Client: My target is TusB from Escherichia coli O157:H7: MLHTLHRSPWLTDFAALLRLLSEGDELLLLQDGVTAAVDGNRYLESLRNAPIKVYALNEDLIARGLTGQISNDIIPIDYTDFVRLTVKHSGQMAW
My starting antibody Fv is: VH: EVTLKESGPALVKPTQTLTLTCTFSGFSNSLSAIRVGWIRQPPGKALEWLANIFGNDSKQYNPSLKNRLTISKDTSKNQVVLTMTNMDPVDTATYYCARITNYFFTVWGQGTMVTVSS VL: DIQMTQSPSSLSASVGDRVTITCLASEDLFPGFAWYQQKPGKAPKLLIYAVSYLQSGVPSRFSGSGSGTDYTLTISSLQPEDFATYYCQQNESIPLTFGGGTKVEIK

Structure prediction before any mutation:
Amino acid sequence: MLHTLHRSPWLTDFAALLRLLSEGDELLLLQDGVTAAVDGNRYLESLRNAPIKVYALNEDLIARGLTGQISNDIIPIDYTDFVRLTVKHSGQMAW
Amino acid sequence: EVTLKESGPALVKPTQTLTLTCTFSGFSNSLSAIRVGWIRQPPGKALEWLANIFGNDSKQYNPSLKNRLTISKDTSKNQVVLTMTNMDPVDTATYYCARITNYFFTVWGQGTMVTVSS
Amino acid sequence: DIQMTQSPSSLSASVGDRVTITCLASEDLFPGFAWYQQKPGKAPKLLIYAVSYLQSGVPSRFSGSGSGTDYTLTISSLQPEDFATYYCQQNESIPLTFGGGTKVEIK
Repeated sequence: MLHTLHRSPWLTDFAALLRLLSEGDELLLLQDGVTAAVDGNRYLESLRNAPIKVYALNEDLIARGLTGQISNDIIPIDYTDFVRLTVKHSGQMAW
Repeated sequence: EVTLKESGPALVKPTQTLTLTCTFSGFSNSLSAIRVGWIRQPPGKALEWLANIFGNDSKQYNPSLKNRLTISKDTSKNQVVLTMTNMDPVDTATYYCARITNYFFTVWGQGTMVTVSS
Repeated sequence: DIQMTQSPSSLSASVGDRVTITCLASEDLFPGFAWYQQKPGKAPKLLIYAVSYLQSGVPSRFSGSGSGTDYTLTISSLQPEDFATYYCQQNESIPLTFGGGTKVEIK
């Protein structure tokens, strides 16, 4: 399952997202959701406890001036990689 | 900065069970959750992944060794423990613990050499 | 299991040389690929994660590239401290697997 976060984590039901994460799931941060990638925030540590990979769209990071603040717990990807990620998973859930 | 250190016996006899402990210390922030992998390296050979443990107690094992490996954690002691049963001379290696970030290993312990010999 | 084949197994080069190390995966990877450096008697150190991103503190003379099954580590101007063995790693599937290593010797 690919999970996508489109809104800032404090504007979403982040606890519900964490409960639905299973091994083999991946999380992609998009739009304002890329604010969860900033190093030192509490939402990021909750993601670190699960056996998942976390990505952020680099274009959305650049648009928000966040590229210098990103935790190495987050893999920045471009639009081509975003398309590959959506093809990799059979299902998708937006947040 | 988080640091990791392996501890355990330097010498183990064939058929015995190896117990290794990874102790982590230092402060990166309050979010230094347990997420540790074990990797071994026979002398002069390549790295081999053994097992992972995550903060939510999810565990993953190398399928070729699954019946021999057990990984566990003790959060109160900042420790991760790996046991490996039925040791054999081919298991002679340096054993490393390392911090996991997106399934790659960002901070490594210095390693502990384990020799399996009569 | 995903097999990782590194080449060459060893090489010798002079300070200032451009060095290229290749890693071939038995399956397409995306973007679960990393490079590690290991100096004699030391633990491995992460150099490059997610194909091309430099780990903090890694000199800019190191670069990574690749897609699909073919991946490359490049050292643009070899320095004396780059004498080491280099390992590639895939993390697309369990078991996590490493390449056989490339030993870089400086003349």
Where do they meet?

Consultant: Binder residues carry H: or L: for heavy or light chain, target residues have no prefix, and numbering is sequential along each chain. The heavy chain covers helix residues E45, R48 and N49 and the loops around P51 and D73. The light chain meets strand residues K53, Y55 and I75 and the helix bearing D81, R84, L85 and K88. All structures are computed, and each effect comes from comparing predicted interfaces, not from measurement.

Client: Calling the best design so far the baseline, what is the net effect of H:N29E, H:S58T and H:T101S?

Consultant: A slight predicted gain in binding, making this candidate the baseline. H:E29 adds a salt bridge to R48, though it sits near the like-charged E45. H:T58 still rests against P51, and H:S101 still hydrogen-bonds to D73. No single change can take the credit.

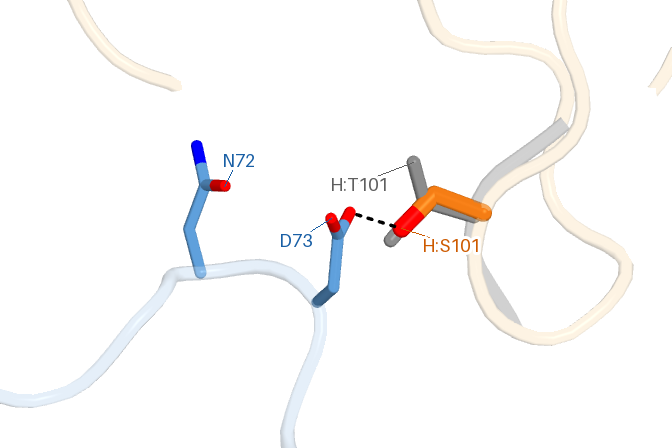
H:T101S near N72 and D73, with the old side chain gray, the new one orange and target residues blue. Here and below, any dashes link polar atoms that lie close in one sampled model; the text follows the consensus of the predictions, so the two can differ.

Client: Does the candidate with H:R35Q, L:S52T and L:N91G gain or lose affinity?

Consultant: It is predicted to lose affinity. H:Q35 trades arginine's packing against R48 for a hydrogen bond to its backbone. L:G91 keeps only the backbone bond to K53, and L:T52 stays off the target. The lost packing may outweigh the relief of separating two positive charges.

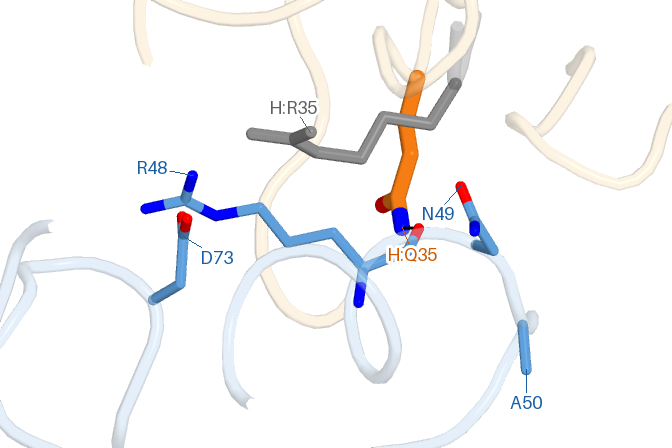
H:R35Q with R48, N49, A50 and D73.

Client: Are H:Q60N, H:N102E and L:F30E together beneficial, detrimental or neutral?

Consultant: Strongly detrimental in the prediction, which cannot place the binder reliably. In the baseline, H:Q60 bonds to E23, H:N102 bonds to the V54 and D73 backbones, and L:F30 lies against Y55, D81, R84 and L85. New negative charges near D73 and D81 are plausibly unwelcome.

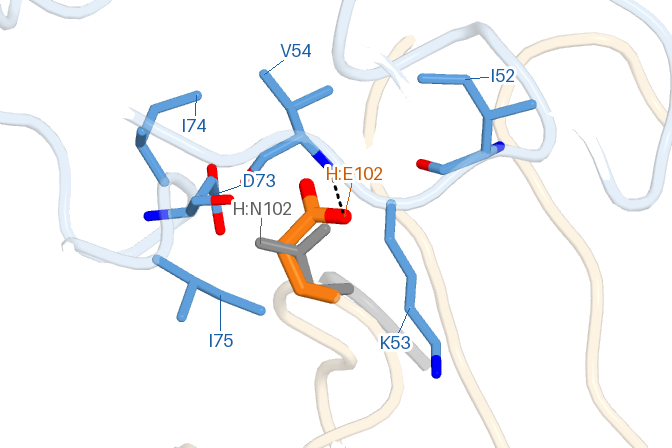
H:N102E with K53, V54, D73 and I75.

Client: Do H:A33S, L:N91G and L:I94L make the binder stick better?

Consultant: No, predicted binding stays roughly where it is. H:S33 exchanges contact with E45 for a backbone bond to N49, L:G91 gives up the side-chain bond to K53, and L:L94 only grazes E23. Small gains and losses may cancel.

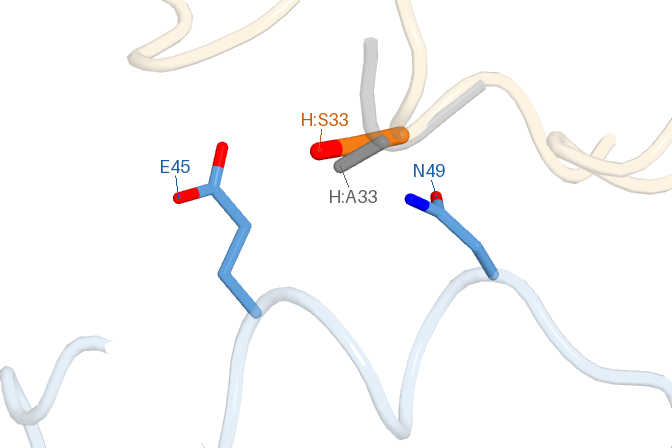
H:A33S with E45 and N49.

Client: What is the net effect of H:A33G alone?

Consultant: None is predicted. Without alanine's methyl group against E45, this CDR-H1 position merely brushes E45 and N49, while H:R35 gains a salt bridge to E45. The methyl appears dispensable.

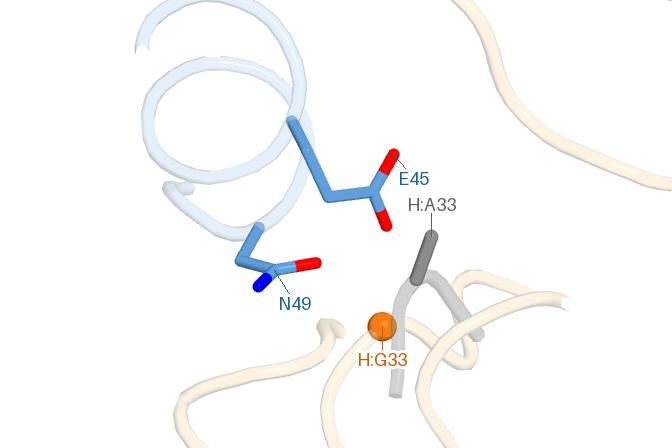
H:A33G with E45 and N49.

Client: Do H:E29N, H:S101T and L:Y53F raise or lower affinity?

Consultant: Neither, as modelled, so the baseline stands. The two reversions remove the salt bridge to R48 and preserve the bond to D73, while L:F53 sits against P76 as tyrosine does. That salt bridge therefore seems to contribute little.

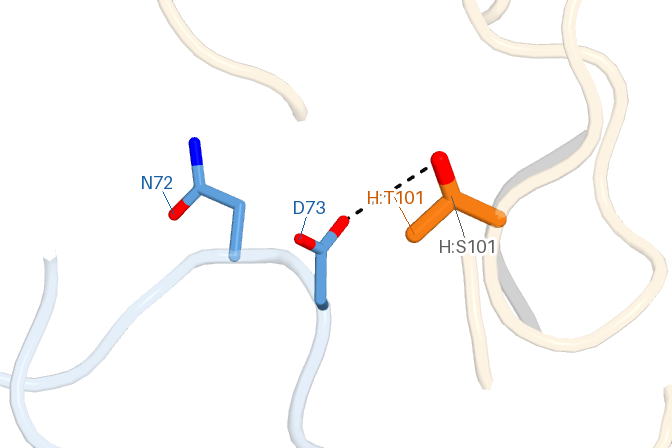
H:S101T with N72 and D73.

Client: Which label fits H:A33S, L:P31L and L:G32S?

Consultant: Beneficial, by a large predicted margin, and this candidate becomes the baseline. In CDR-L1, L:L31 packs against D81, which proline hardly reaches, L:S32 adds a hydrogen bond to K53, and the unchanged L:D28 gains a salt bridge to R84. H:S33 only skims E45 and N49. The light-chain pair is the likelier cause, though neither change is isolated.

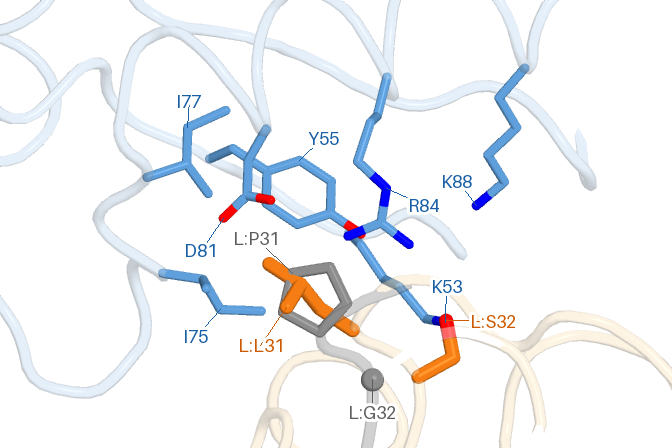
L:P31L and L:G32S with K53, Y55, D81 and R84.

Client: Does binding improve with L:L31Y, L:Y53F and L:I94L?

Consultant: No, it is expected to stay about level. L:Y31 reaches I75 and I77 and hydrogen-bonds to D81, and L:L94 meets E23. However, L:F53 lacks the hydroxyl that bonds to the P76 backbone, and H:N102 loses touch with I75, perhaps offsetting those additions.

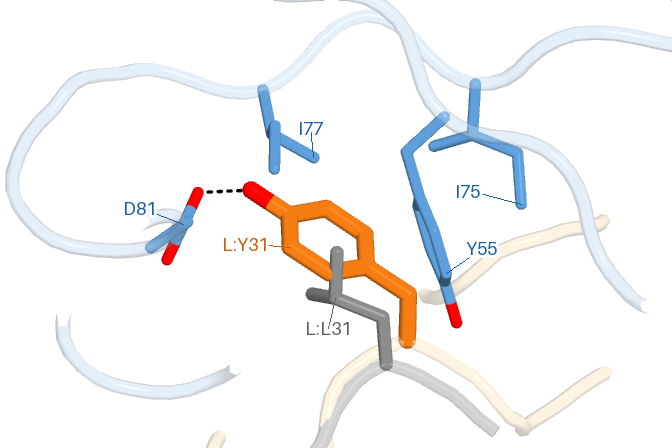
L:L31Y with Y55, I75, I77 and D81.

Client: What is the net result of H:K59R, H:N102I and L:F30Y?

Consultant: A large predicted loss in binding. In CDR-H3, H:I102 still touches the target but has no amide to bond with the V54 and D73 backbones. L:Y30 leaves phenylalanine's patch for K88, and the bridge from L:D28 to R84 disappears. Either change could be responsible, whereas H:R59 makes no lasting contact.

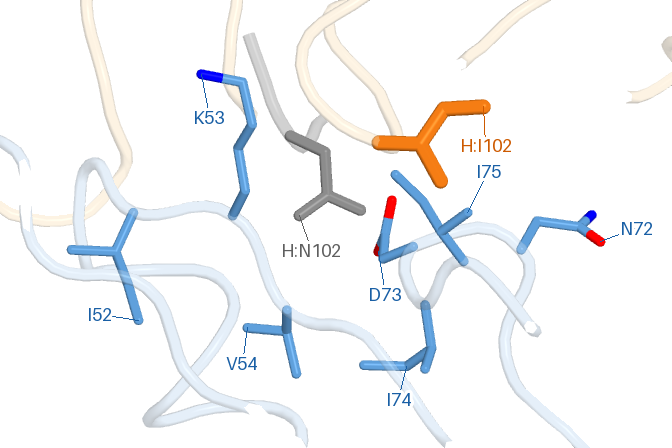
H:N102I with V54, D73, I74 and I75.

Client: Is affinity gained or lost with H:N56H, H:S101H and L:L31Y?

Consultant: Lost, according to the prediction. H:H56 drops the backbone bond to N49, and the bulkier H:H101 bonds to N72 instead of D73. L:Y31 makes the same contacts as in the earlier neutral candidate, which points toward the histidines.

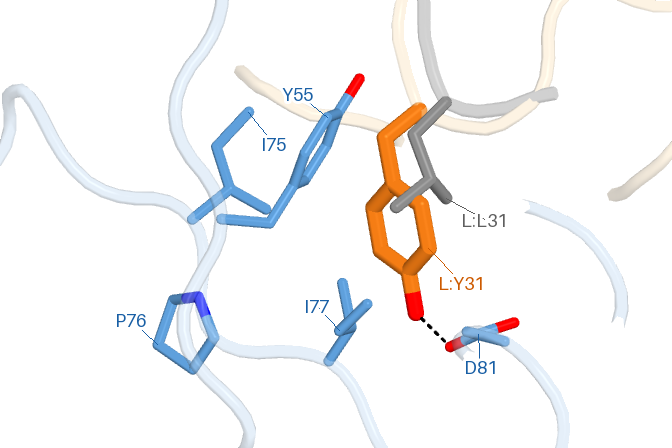
L:L31Y with I75, P76, I77 and D81.

Client: Is L:D28E beneficial, detrimental or neutral?

Consultant: Neutral, as computed. The longer glutamate loses the salt bridge to R84, while H:S30 and H:S33 pick up contacts around E45. Either those compensate or the bridge matters little.

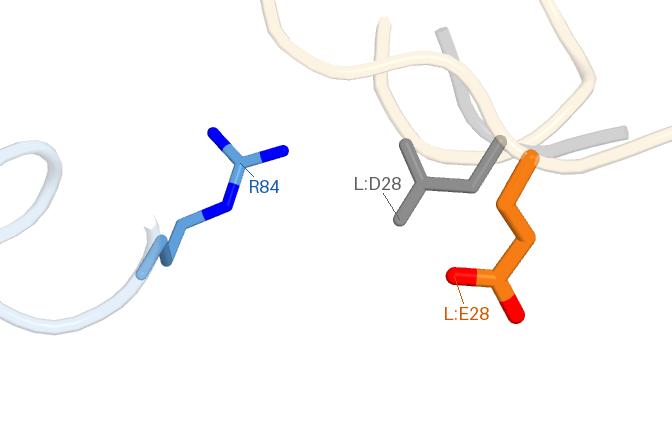
L:D28E with R84.

Client: Do H:S101H, L:N91W and L:E92W give a tighter hold?

Consultant: No, predicted binding is far worse. Both CDR-L3 tryptophans find packing, against I75 and K88 respectively, but the salt bridge from L:E92 to K88 is gone. H:H101 again bonds to N72, and H:R35 loses its bridge to D73. Bulk seems a poor substitute for these charge pairs.

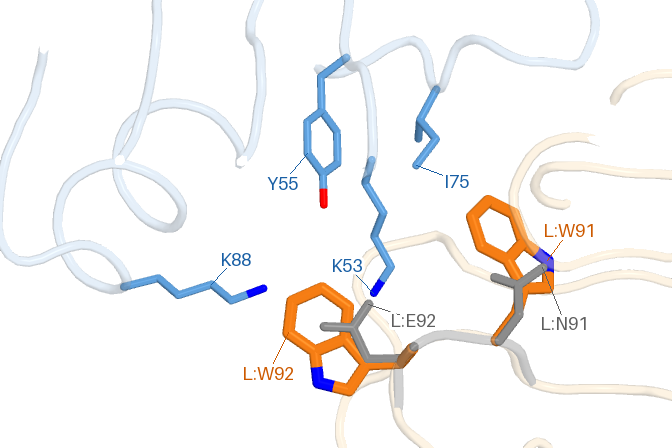
L:N91W and L:E92W with K53, I75 and K88, the old binder laid onto the new pose.

Client: What is the net effect of L:N91G by itself?

Consultant: A slight predicted gain, and it joins the baseline. Glycine keeps the backbone bond to K53 and loses the side-chain one, so the contacts do not explain the improvement. It does make H:R35Q the stronger suspect in the earlier candidate containing both.

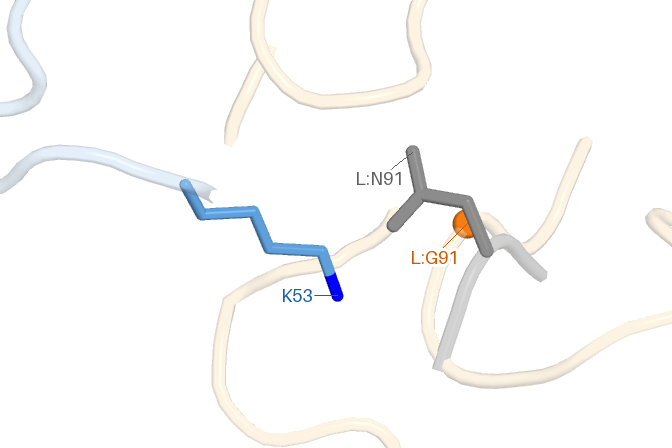
L:N91G with K53.

Client: Does affinity rise or fall with H:S33N, H:G55L and H:N56G?

Consultant: It falls sharply in the prediction. H:N33 gains a hydrogen bond to N49 and H:L55 leans against it, but both CDR-H2 backbone bonds to that residue vanish. The original glycine and asparagine may allow a loop shape that lines up the two backbones.

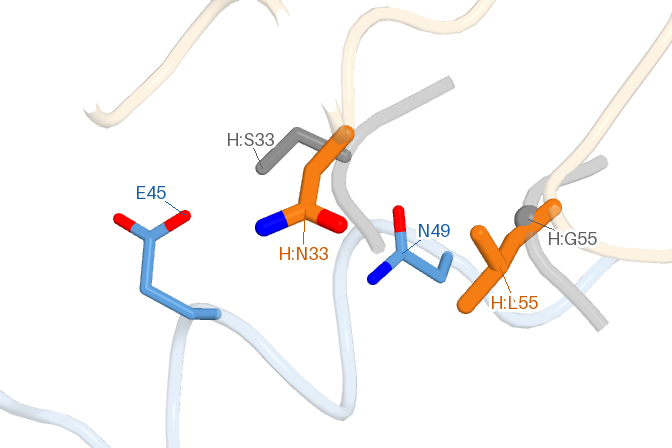
H:S33N and H:G55L with E45 and N49.

Client: How would you label H:I34N, H:N102Y and L:F30R?

Consultant: Highly detrimental, as modelled. H:Y102 packs broadly but loses the bond to the D73 backbone. L:R30 abandons phenylalanine's patch and pairs with E26, close to the positive K53 and K88. H:N34 loses a faint contact with N49, and neighbouring H:R35 loses its bridge to D73. Any of these could contribute.

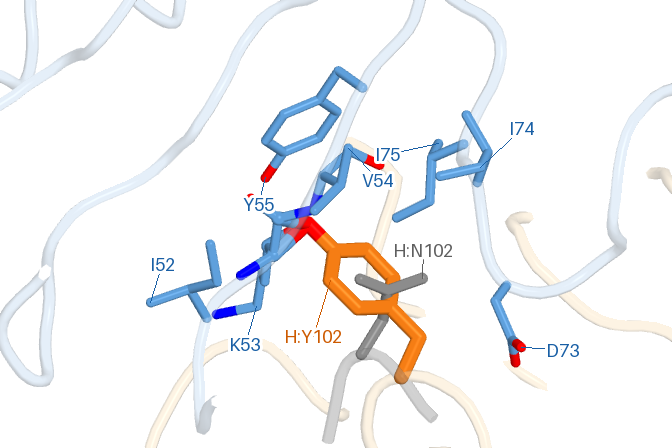
H:N102Y with I52, K53, V54, D73 and I75.

Client: Does the binder stick better with H:I34P, L:L31H and L:Y53L?

Consultant: No, it is predicted to bind much worse. L:H31 bonds to D81 and the P76 backbone, while L:L53 loses tyrosine's bond to P76. H:P34 makes no stable contact, but proline may distort its surroundings, since the bridge from H:R35 to D73 and the bond from H:G55 to N49 both disappear.

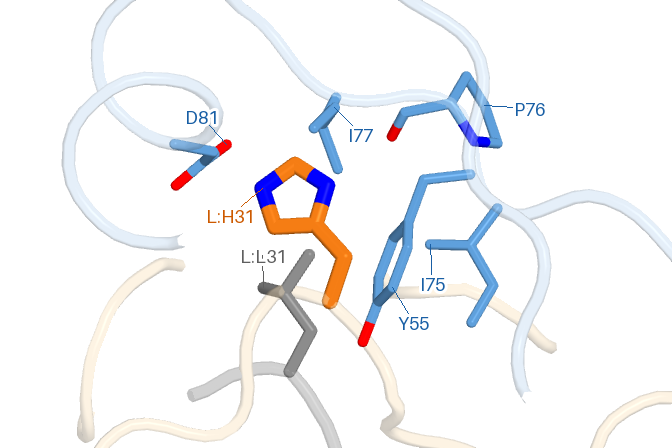
L:L31H with P76, I77 and D81.

Client: What net effect follows from H:L31F, H:S33G and H:N102Q?

Consultant: Essentially none is predicted, so the baseline stays. H:F31 and H:G33 only graze the target near E45. H:Q102 retains the bonds to the V54 and D73 backbones, suggesting that the amide matters more than exact side-chain length.

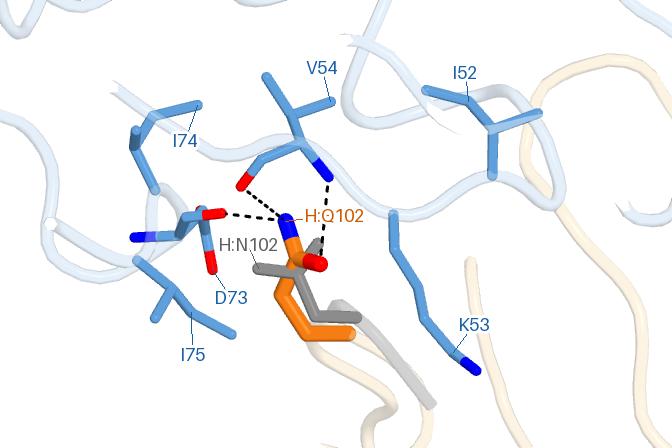
H:N102Q with K53, V54, D73 and I75.

Client: Does the candidate with H:S101K, L:D28M and L:A50L gain or lose affinity?

Consultant: It loses a great deal of predicted affinity. H:K101 bonds to N72 rather than D73, despite carrying the opposite charge to aspartate. L:M28 cannot form the salt bridge to R84, and L:L50 puts more bulk against I75. CDR-H2 also loses contacts with N49 and A50, so the larger side chains may shift the binder.

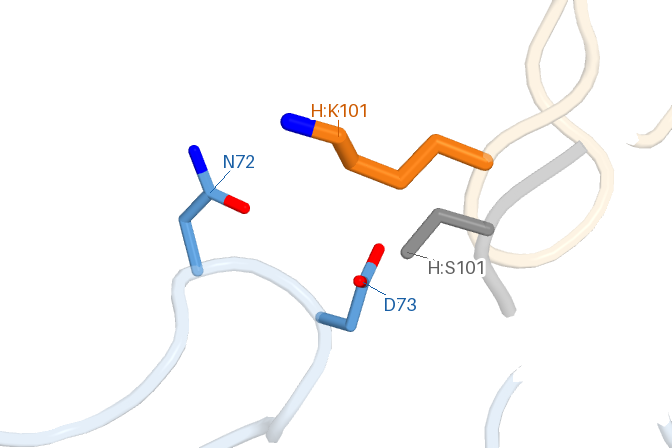
H:S101K with N72 and D73.

Client: Which design comes out best overall?

Consultant: The one carrying H:N29E, H:A33S, H:S58T, H:T101S, L:P31L, L:G32S and L:N91G. Its interface is confidently modelled, and it is predicted to bind far better than the start: VH: EVTLKESGPALVKPTQTLTLTCTFSGFSESLSSIRVGWIRQPPGKALEWLANIFGNDTKQYNPSLKNRLTISKDTSKNQVVLTMTNMDPVDTATYYCARISNYFFTVWGQGTMVTVSS VL: DIQMTQSPSSLSASVGDRVTITCLASEDLFLSFAWYQQKPGKAPKLLIYAVSYLQSGVPSRFSGSGSGTDYTLTISSLQPEDFATYYCQQGESIPLTFGGGTKVEIK

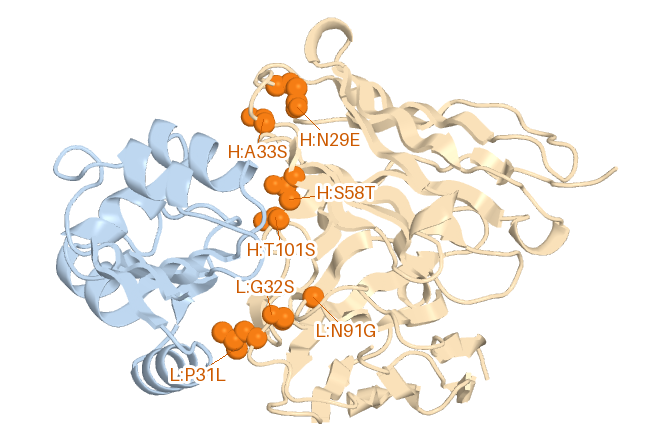
The final complex, with the target pale blue, the binder pale orange and side chains that differ from the start as orange spheres.

Client: What does this target want from a binder?

Consultant: The predictions favor hydrogen bonds to its exposed backbone. On the heavy chain, that means H:G55 and H:N56 against N49, H:Y103 against P51, and an amide, H:N102 or glutamine, reaching V54 and D73. They also favor H:R35 and a small hydroxyl side chain, H:S101 or threonine, beside D73.

On the light chain, they favor the L:F30 ring against Y55 and the helix, L:L31 or tyrosine near D81, and L:S32, L:G91 and acidic L:E92 around K53 and K88.

They disfavor bulky replacements for H:S101, charged replacements for L:F30, proline next to H:R35, paired tryptophans in CDR-L3 and changes that break the backbone bonds to N49. Those warnings come from combined changes, and L:F30 never changes without H:N102, so individual blame remains uncertain.